# Editing a nanobody against YtxJ

The target is the bacillithiol system protein YtxJ, from Bacillales.

Target sequence: MAQWRELTSLQDWKEVLEQSGDRPVLVFKHSTQCPVSAKAWEESQAYTNGEPRQDVSYVWVKVIEHRDVSNQIAQDLDVRHQSPQAILIKNGQQVWNTSHWHIKQEVLKDVLEQQ

Starting nanobody, numbered sequentially rather than by an antibody scheme: QVQLVETGGGLVQPGGSLRLSCTASGYTIGDYLSNWVRQAPGKGLEWLSGIEAGTDKTYYVDSVKGRFTISRDNAKNTLYLQMNSLQPDDTAVYFCARSGDEDDDEDDTMYWGQGTQVTVSS

The predicted pose of the binder on its target:
């Protein structure tokens, strides 16, 4: 199992982005007002509750409640904002992203095991 | 000015079928991701199915896969949900909803219709 860290400040995001040079980071952007996002979040938690990669940092952000953080993520990674959205980061750069109903536990497993 | 109006709900016996319609106004339905969502009595919202704008590729939650079919008629600006093999657990208010498309900055909320009641009871 692995735990998700919620990002609630720009400082949280800065720390994570800097740490992405040491280990990959999987970011989940969540909308608390969207059932598509709720389903994608359920799928993401199913992955981390199973047999997730332990050498990856798992982080998430509430895009409505922490819009400043969500906007900074899109700016720093040059990835157009979507919600829900999953973004894989290595060395400060996104290497993969997907959104909406494409976020499934088997998709996360496949992309993370092929890194 | 965006409006979504669901119709076609009703009372049906277990094993029966219904076809729900959702007519959009204020935008072109083929330009956006379209969804069906339901809310059973005393429960939260459950996403059921979606259809992509450009590719018309469709997606389903496992519990309805094989029984429900989403489709879209762009000429009528209308989204459909064909529901077969209905069971009492399918009893809910059904909503169509628009989410952002892959090419635009997304509003993190969805546009909703008022819903149509589906009741499956023997």
């Amino acid at each position: 199992m692995a735990q998700w860290r919620e990002l609630t400040s720009l400082q949280d995001w800065k720390e994570v982005l800097e740490q992405s040079g040491d280990r990959p980071v999987l970011v989940f952007k969540h909308s608390t007002q969207c059932p598509v996002s709720a389903k994608a979040w359920e799928e993401s938690q199913a992955y981390t509750n199973g047999e997730p990669r332990q050498d990856v940092s798992y982080v998430w952000v509430k895009v409505i409640e922490h819009r400043d953080v969500s906007n900074q993520i899109a700016q720093d990674l040059d990835v157009r904002h979507q919600s829900p959205q999953a973004i894989l980061i290595k060395n400060g750069q996104q290497v993969w992203n997907t959104s909406h109903w494409h976020i499934k536990q088997e998709v996360l497993k496949d992309v993370l095991e092929q890194q | 000015q965006v409006q979504l109006v669901e119709t076609g709900g009703g009372l049906v016996q277990p094993g029966g079928s219904l076809r729900l319609s959702c007519t959009a106004s204020g935008y072109t339905i083929g330009d956006y991701l379209s969804n069906w969502v339901r809310q059973a009595p005393g429960k939260g919202l459950e996403w059921l199915s979606g259809i992509e704008a450009g590719t018309d590729k469709t997606y389903y939650v496992d519990s309805v896969k094989g029984r429900f079919t989403i489709s879209r008629d762009n000429a009528k600006n209308t989204l459909y949900l064909q529901m077969n093999s209905l069971q009492p657990d399918d009893t809910a208010v059904y909503f169509c909803a628009r989410s952002g498309d892959e090419d635009d900055d997304e509003d993190d909320t969805m546009y909703w219709g008022q819903g149509t009641q589906v009741t499956v009871s023997s």

All structures and binding outcomes here are predictions, with no experimental measurements behind them.

## The CDR loops and their partners

The first step makes four edits to the nanobody: aspartate in place of Asn35, serine in place of Glu52, lysine in place of Tyr59 and serine in place of Asp108. The predicted effect is strongly negative, and the starting design remains the running best.

In that design, binder Glu52 and Tyr59 lie against target Trp101 and engage His102, while binder Asn35 grazes target Val36 and Trp101. Binder Asp108, in CDR3, forms a salt bridge with target Arg67, hydrogen bonds to His81 and Ser83, and a backbone hydrogen bond to Ser31, and it rests against Val63 and Ile64. The variant cannot be placed reliably on the target, and with both patches altered, no single edit can be blamed.

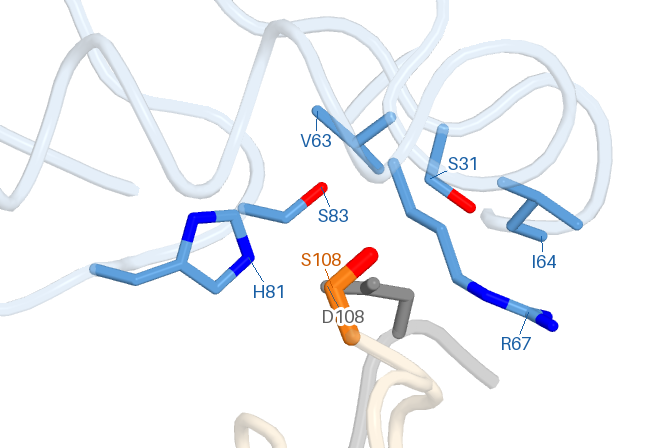
Serine (orange) in place of binder Asp108 (gray), with target residues including Arg67, His81 and Ser83 in blue. Each close-up shows one of several predicted models, with close polar atoms joined by dashes; the discussion ignores those that don't recur across predictions.

Next comes leucine in place of Met110, in the binder's CDR3. This is expected to hurt, and it is dropped. The methionine lies against target Cys34, whereas the leucine variant has no dependable binding geometry. Both side chains are hydrophobic, so shape may be the issue: branched leucine may fit poorly where flexible methionine can settle.

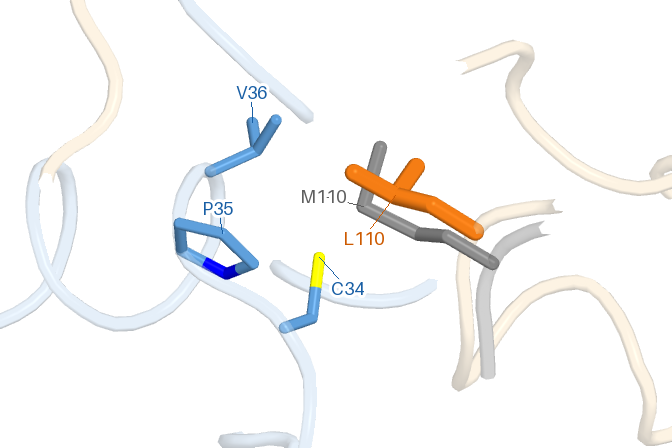
Leucine in place of binder Met110, beside target Cys34, Pro35 and Val36.

With histidine in place of Ser99 and proline in place of Asp107, the nanobody is expected to be a stronger binder, and it becomes the running best. Neither old residue holds a consistent contact. The histidine now reaches target Val36 and His100, the proline brushes target Arg67, and binder Glu102 gains a salt bridge with target Arg80. The larger side chain may fill a gap while proline restricts the loop, but their contributions cannot be separated.

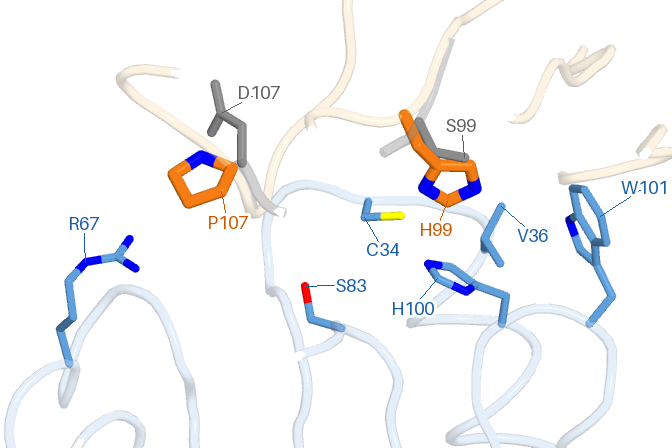
Histidine in place of binder Ser99 and proline in place of Asp107, with target residues including Val36, Arg67 and His100.

## Around target His100 and Trp101

The following step puts leucine in place of Gly50 and threonine in place of His99. The result is far inferior by the score and is set aside. In the running best, binder Gly50 in CDR2 just touches target Trp101, so leucine could crowd that ring, while threonine could give up the histidine's packing on target Val36 and His100. No trustworthy complex emerges to distinguish these possibilities.

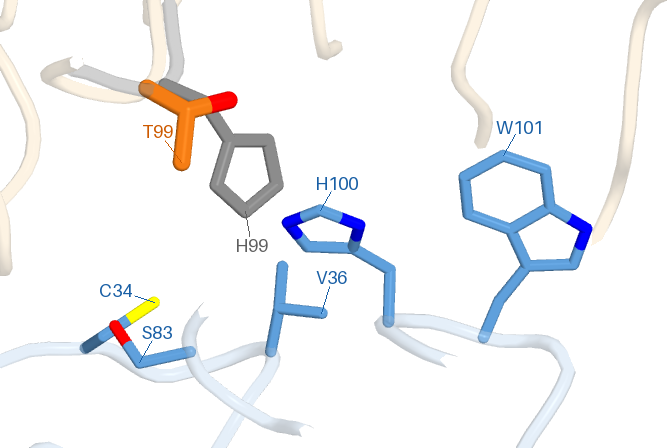
Threonine in place of binder His99, near target Val36, His100 and Trp101.

For proline in place of Leu33, in the binder's CDR1, the predicted effect is negative, so leucine stays. Leucine spans target His100 and Trp101, but proline keeps only the tryptophan contact. The shorter reach is a plausible cause, although proline also constrains the backbone and removes its amide hydrogen.

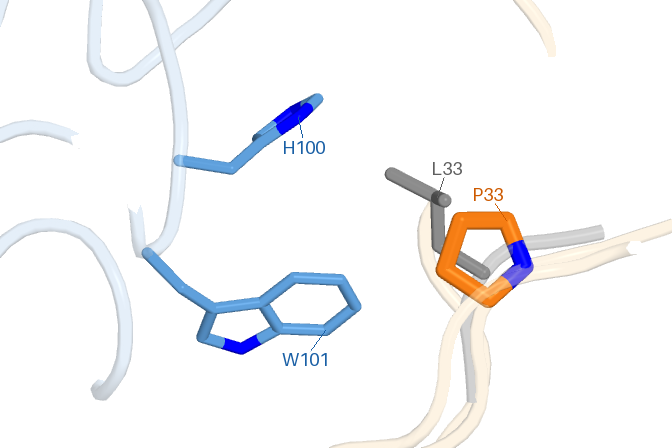
Proline in place of binder Leu33, with target His100 and Trp101.

## CDR3 and the target's arginines

Methionine in place of Glu102 comes together with isoleucine in place of Asp108. This nanobody is expected to be a much weaker binder, and neither edit is kept. The original carboxylates pair with target Arg80 and Arg67, respectively. Hydrophobic side chains can make neither salt bridge, and the variant finds no convincing position on the target.

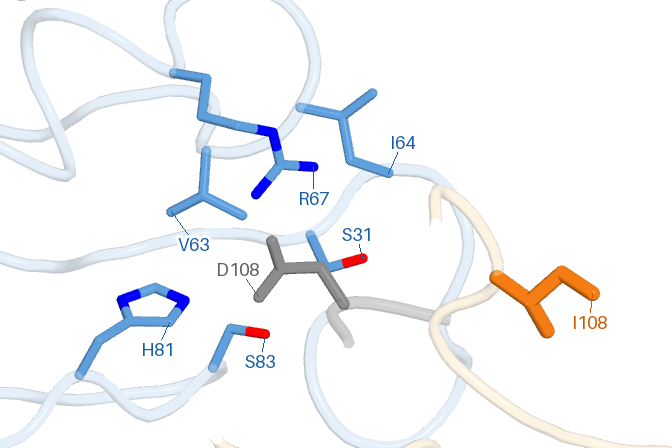
Isoleucine in place of binder Asp108, overlaid on the earlier design's pose near target Arg67, His81 and Ser83.

Leucine in place of Asp108 is then tried alone. It is expected to hurt badly, leaving the running best unchanged. Leucine branches much as aspartate does, but its side chain offers no charge to target Arg67 and no hydrogen bond acceptor to His81 or Ser83. The modelled complex again becomes unreliable, which suggests that losing this polar network could account for much of the previous result too.

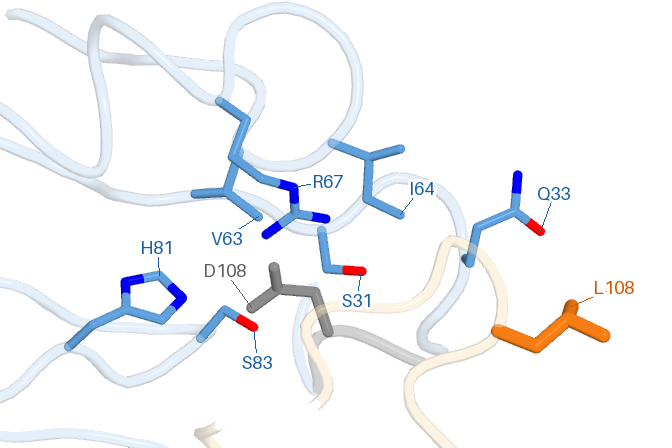
Leucine in place of binder Asp108, overlaid on the earlier design's pose among target residues including Ser31, Arg67, His81 and Ser83.

## The Trp101 and His102 patch, with the adjoining CDR3

This step combines valine in place of Leu33, tyrosine in place of Ser34, phenylalanine in place of Tyr59 and valine in place of Thr109. By the score it is far inferior, and all four are discarded.

Binder Val33 keeps target Trp101 but loses His100. Little else changes: the new tyrosine still only grazes target Trp101, the phenylalanine still covers Trp101 and His102, and binder Val109 still meets target Gln33. Binder His99 even adds a contact with target Cys34. The contacts do not explain so large a drop.

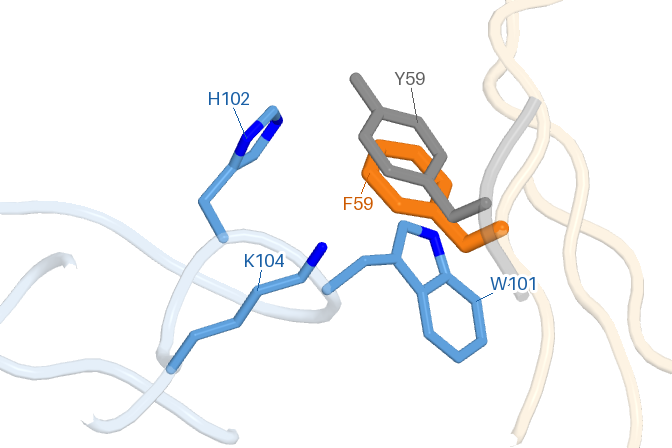
Phenylalanine in place of binder Tyr59, with target Trp101, His102 and Lys104.

Aspartate in place of Glu52 follows, in the binder's CDR2. The predicted effect is positive, and this becomes the running best. Just before the edit, the glutamate only leans on target Trp101; aspartate makes hydrogen bonds to both Trp101 and His102. The charge is the same, so a side chain shorter by one methylene probably positions the carboxylate better.

The surroundings adjust as well. Binder His99 gains a hydrogen bond to target His100, and binder Met110 settles against target Pro35 and Val36. Meanwhile, binder Asn35 loses a hydrogen bond to target Trp101, and binder Asp108 loses its packing on target His81.

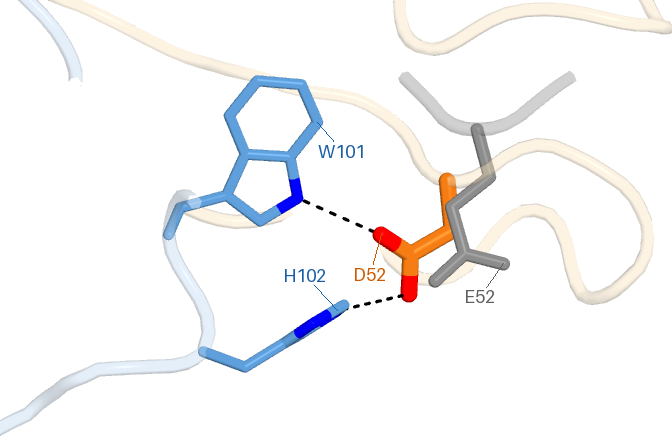
Aspartate in place of binder Glu52, beside target Trp101 and His102.

The next variant has alanine in place of Leu33, glutamate in place of Asp52, aspartate in place of Glu102 and glutamate in place of Asp108. It is expected to be a far weaker binder and is not carried forward.

Both salt bridges survive, but finer contacts suffer. Alanine does not reach target His100, and binder His99 loses hold of that residue too. Binder Glu52 gives up the hydrogen bonds to target Trp101 and His102, and binder Glu108 lacks those to target Ser31 and Ser83. No edit is isolated here, but preserving charge appears insufficient when side chain lengths change.

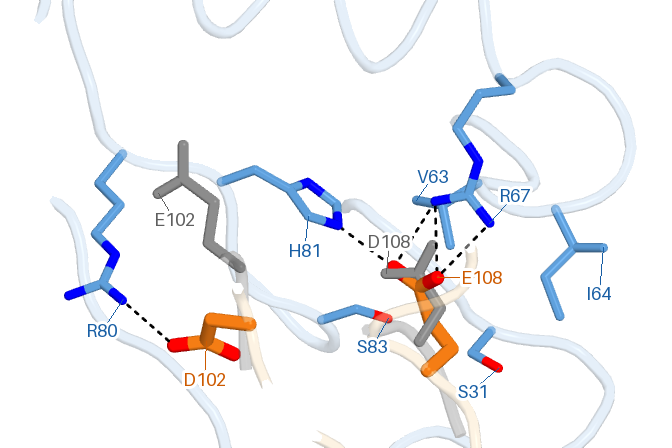
Glutamate in place of binder Asp108 and aspartate in place of Glu102, with target residues including Arg67, Arg80, His81 and Ser83.

## The start of CDR3 and the neighbouring loops

Four CDR3 edits arrive together: valine in place of His99, proline in place of Gly100, glycine in place of Asp101 and aspartate in place of Glu106. The design is superior by the score, and all four enter the running best.

Valine lies against target His100 and Trp101, where histidine had touched Val36 and hydrogen bonded to His100. Binder positions 100 and 106 have no lasting target contact before or after, and position 101 still only skims target Arg80. Elsewhere, binder Pro107 gains packing on target His81, and binder Lys65 is no longer close to the like charge of target Lys104, although binder Asp108 loses its contacts with target Ser31 and Val63. Nonpolar packing, loop shape and reduced repulsion could each contribute.

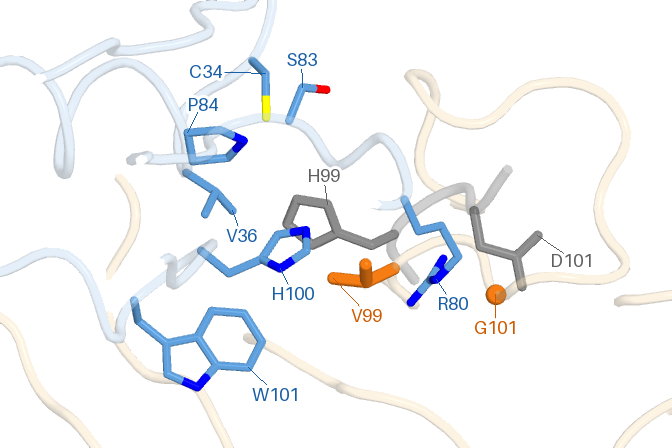
Valine in place of binder His99 and glycine in place of Asp101, with target residues including Arg80, His100 and Trp101.

Leucine in place of Gly50, now on its own, has a strongly negative predicted effect, and glycine is retained. The glycine makes only glancing contact with target Trp101, yet the leucine variant yields no credible complex. Its value probably lies in the space it leaves. This edit may also suffice to explain the earlier pairing with threonine at binder position 99, so that threonine remains unjudged.

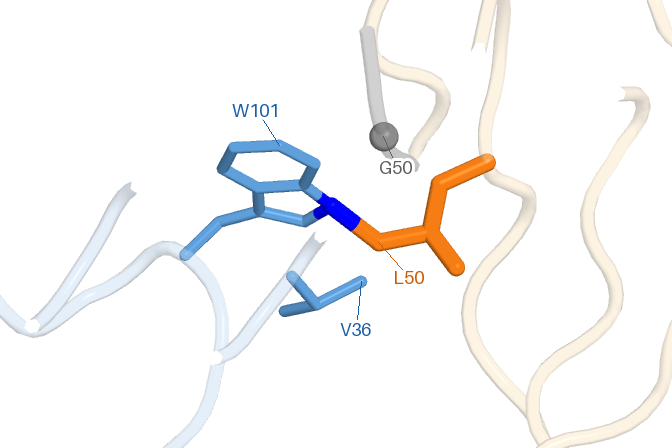
Leucine in place of binder Gly50, near target Val36 and Trp101.

With proline in place of Glu102, the design is about level by the score, and the running best stands. Proline still rests against target Arg80 but cannot form the glutamate's salt bridge. That ion pair therefore seems to add little, unless proline compensates by stiffening the loop.

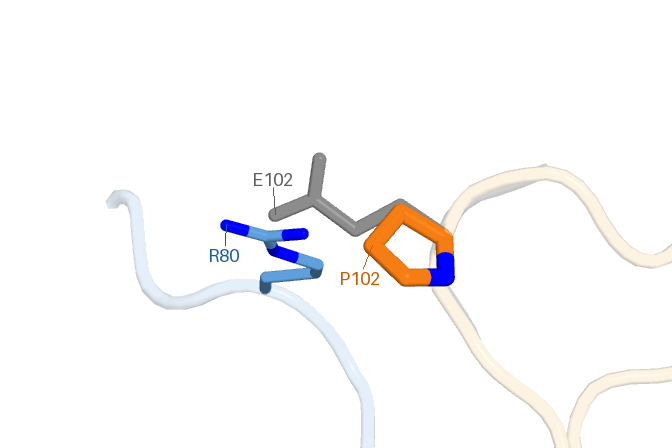
Proline in place of binder Glu102, beside target Arg80.

Methionine in place of Val99 has an essentially neutral predicted effect, so valine stays. Methionine keeps the contacts with target His100 and Trp101 and extends to Val36. The extra contact brings no evident gain, perhaps because ordering a flexible side chain has its own cost.

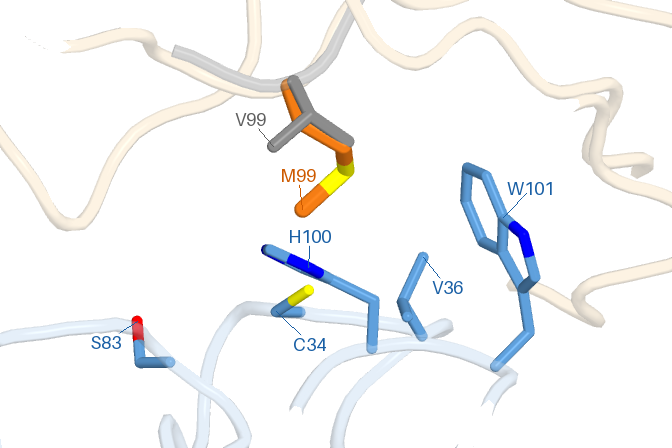
Methionine in place of binder Val99, near target Val36, His100 and Trp101.

Another step pairs proline in place of Leu33 with phenylalanine in place of Val99. Together they are expected to hurt, and both are dropped. Phenylalanine adds target Cys34 and Val36 to valine's contacts, while proline again loses target His100. Among other shifts, binder Asp106 gains a salt bridge with target Arg67, and binder Met110 loses target Val36. Since this proline was unfavorable alone, the decline need not come from phenylalanine.

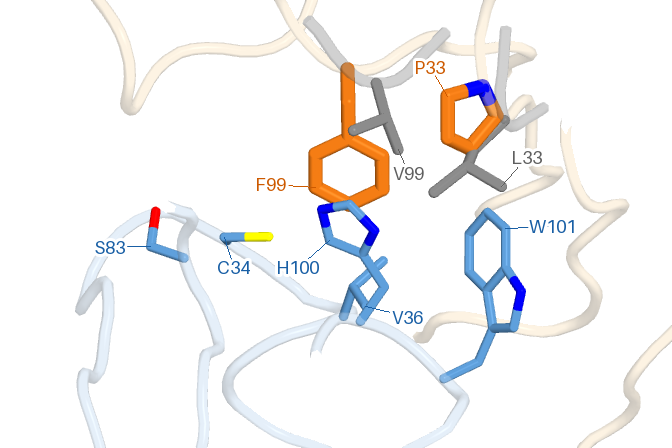
Phenylalanine in place of binder Val99 and proline in place of Leu33, near target Cys34, Val36, His100 and Trp101.

In the binder's CDR2, phenylalanine in place of Gly50 is combined with tryptophan in place of Asp52. The variant is expected to be a much weaker binder, and the running best is unchanged. Tryptophan removes the carboxylate that bonds to target Trp101 and His102, and phenylalanine adds a ring where there was no side chain. Crowding would fit the leucine result at position 50, though the complex is too uncertain to show it.

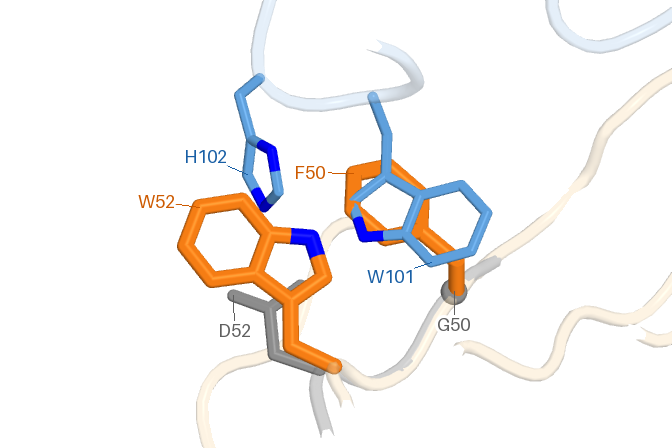
Tryptophan in place of binder Asp52 and phenylalanine in place of Gly50, overlaid on the earlier design's pose beside target Trp101 and His102.

## The whole interface

The best design overall carries Asp52, Val99, Pro100, Gly101, Asp106 and Pro107. It is far superior to the start by the score, and its interface is predicted with confidence.

Final sequence: QVQLVETGGGLVQPGGSLRLSCTASGYTIGDYLSNWVRQAPGKGLEWLSGIDAGTDKTYYVDSVKGRFTISRDNAKNTLYLQMNSLQPDDTAVYFCARVPGEDDDDPDTMYWGQGTQVTVSS

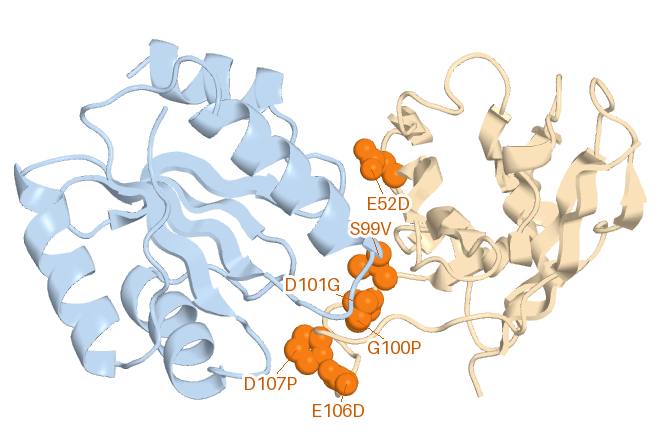
The final complex, with the target in pale blue, the binder in pale orange and the side chains that differ from the start as orange spheres.

The predictions favor a binder that surrounds target Trp101 without crowding it. That means leucine at binder position 33 to reach target His100 as well, aspartate at 52 to hydrogen bond with target Trp101 and His102, and valine or methionine at 99. Binder Asn35 and Tyr59 also line this patch, with glycine at 50 apparently leaving room.

They also favor aspartate at binder position 108, facing target Arg67, His81 and Ser83, whereas the charge at binder position 102 looks dispensable. Target Pro35 is covered by binder Met110 and the hydrophobic framework residues Val37, Leu45, Trp47 and Trp112, although no step tests those four.

The edits to avoid, on these predictions, are bulk at binder position 50, a hydrophobic replacement at 108, leucine at 110 and proline at 33. Shorter side chains at 33, and serine or glutamate at 108, are also suspect, but they appear only alongside other edits.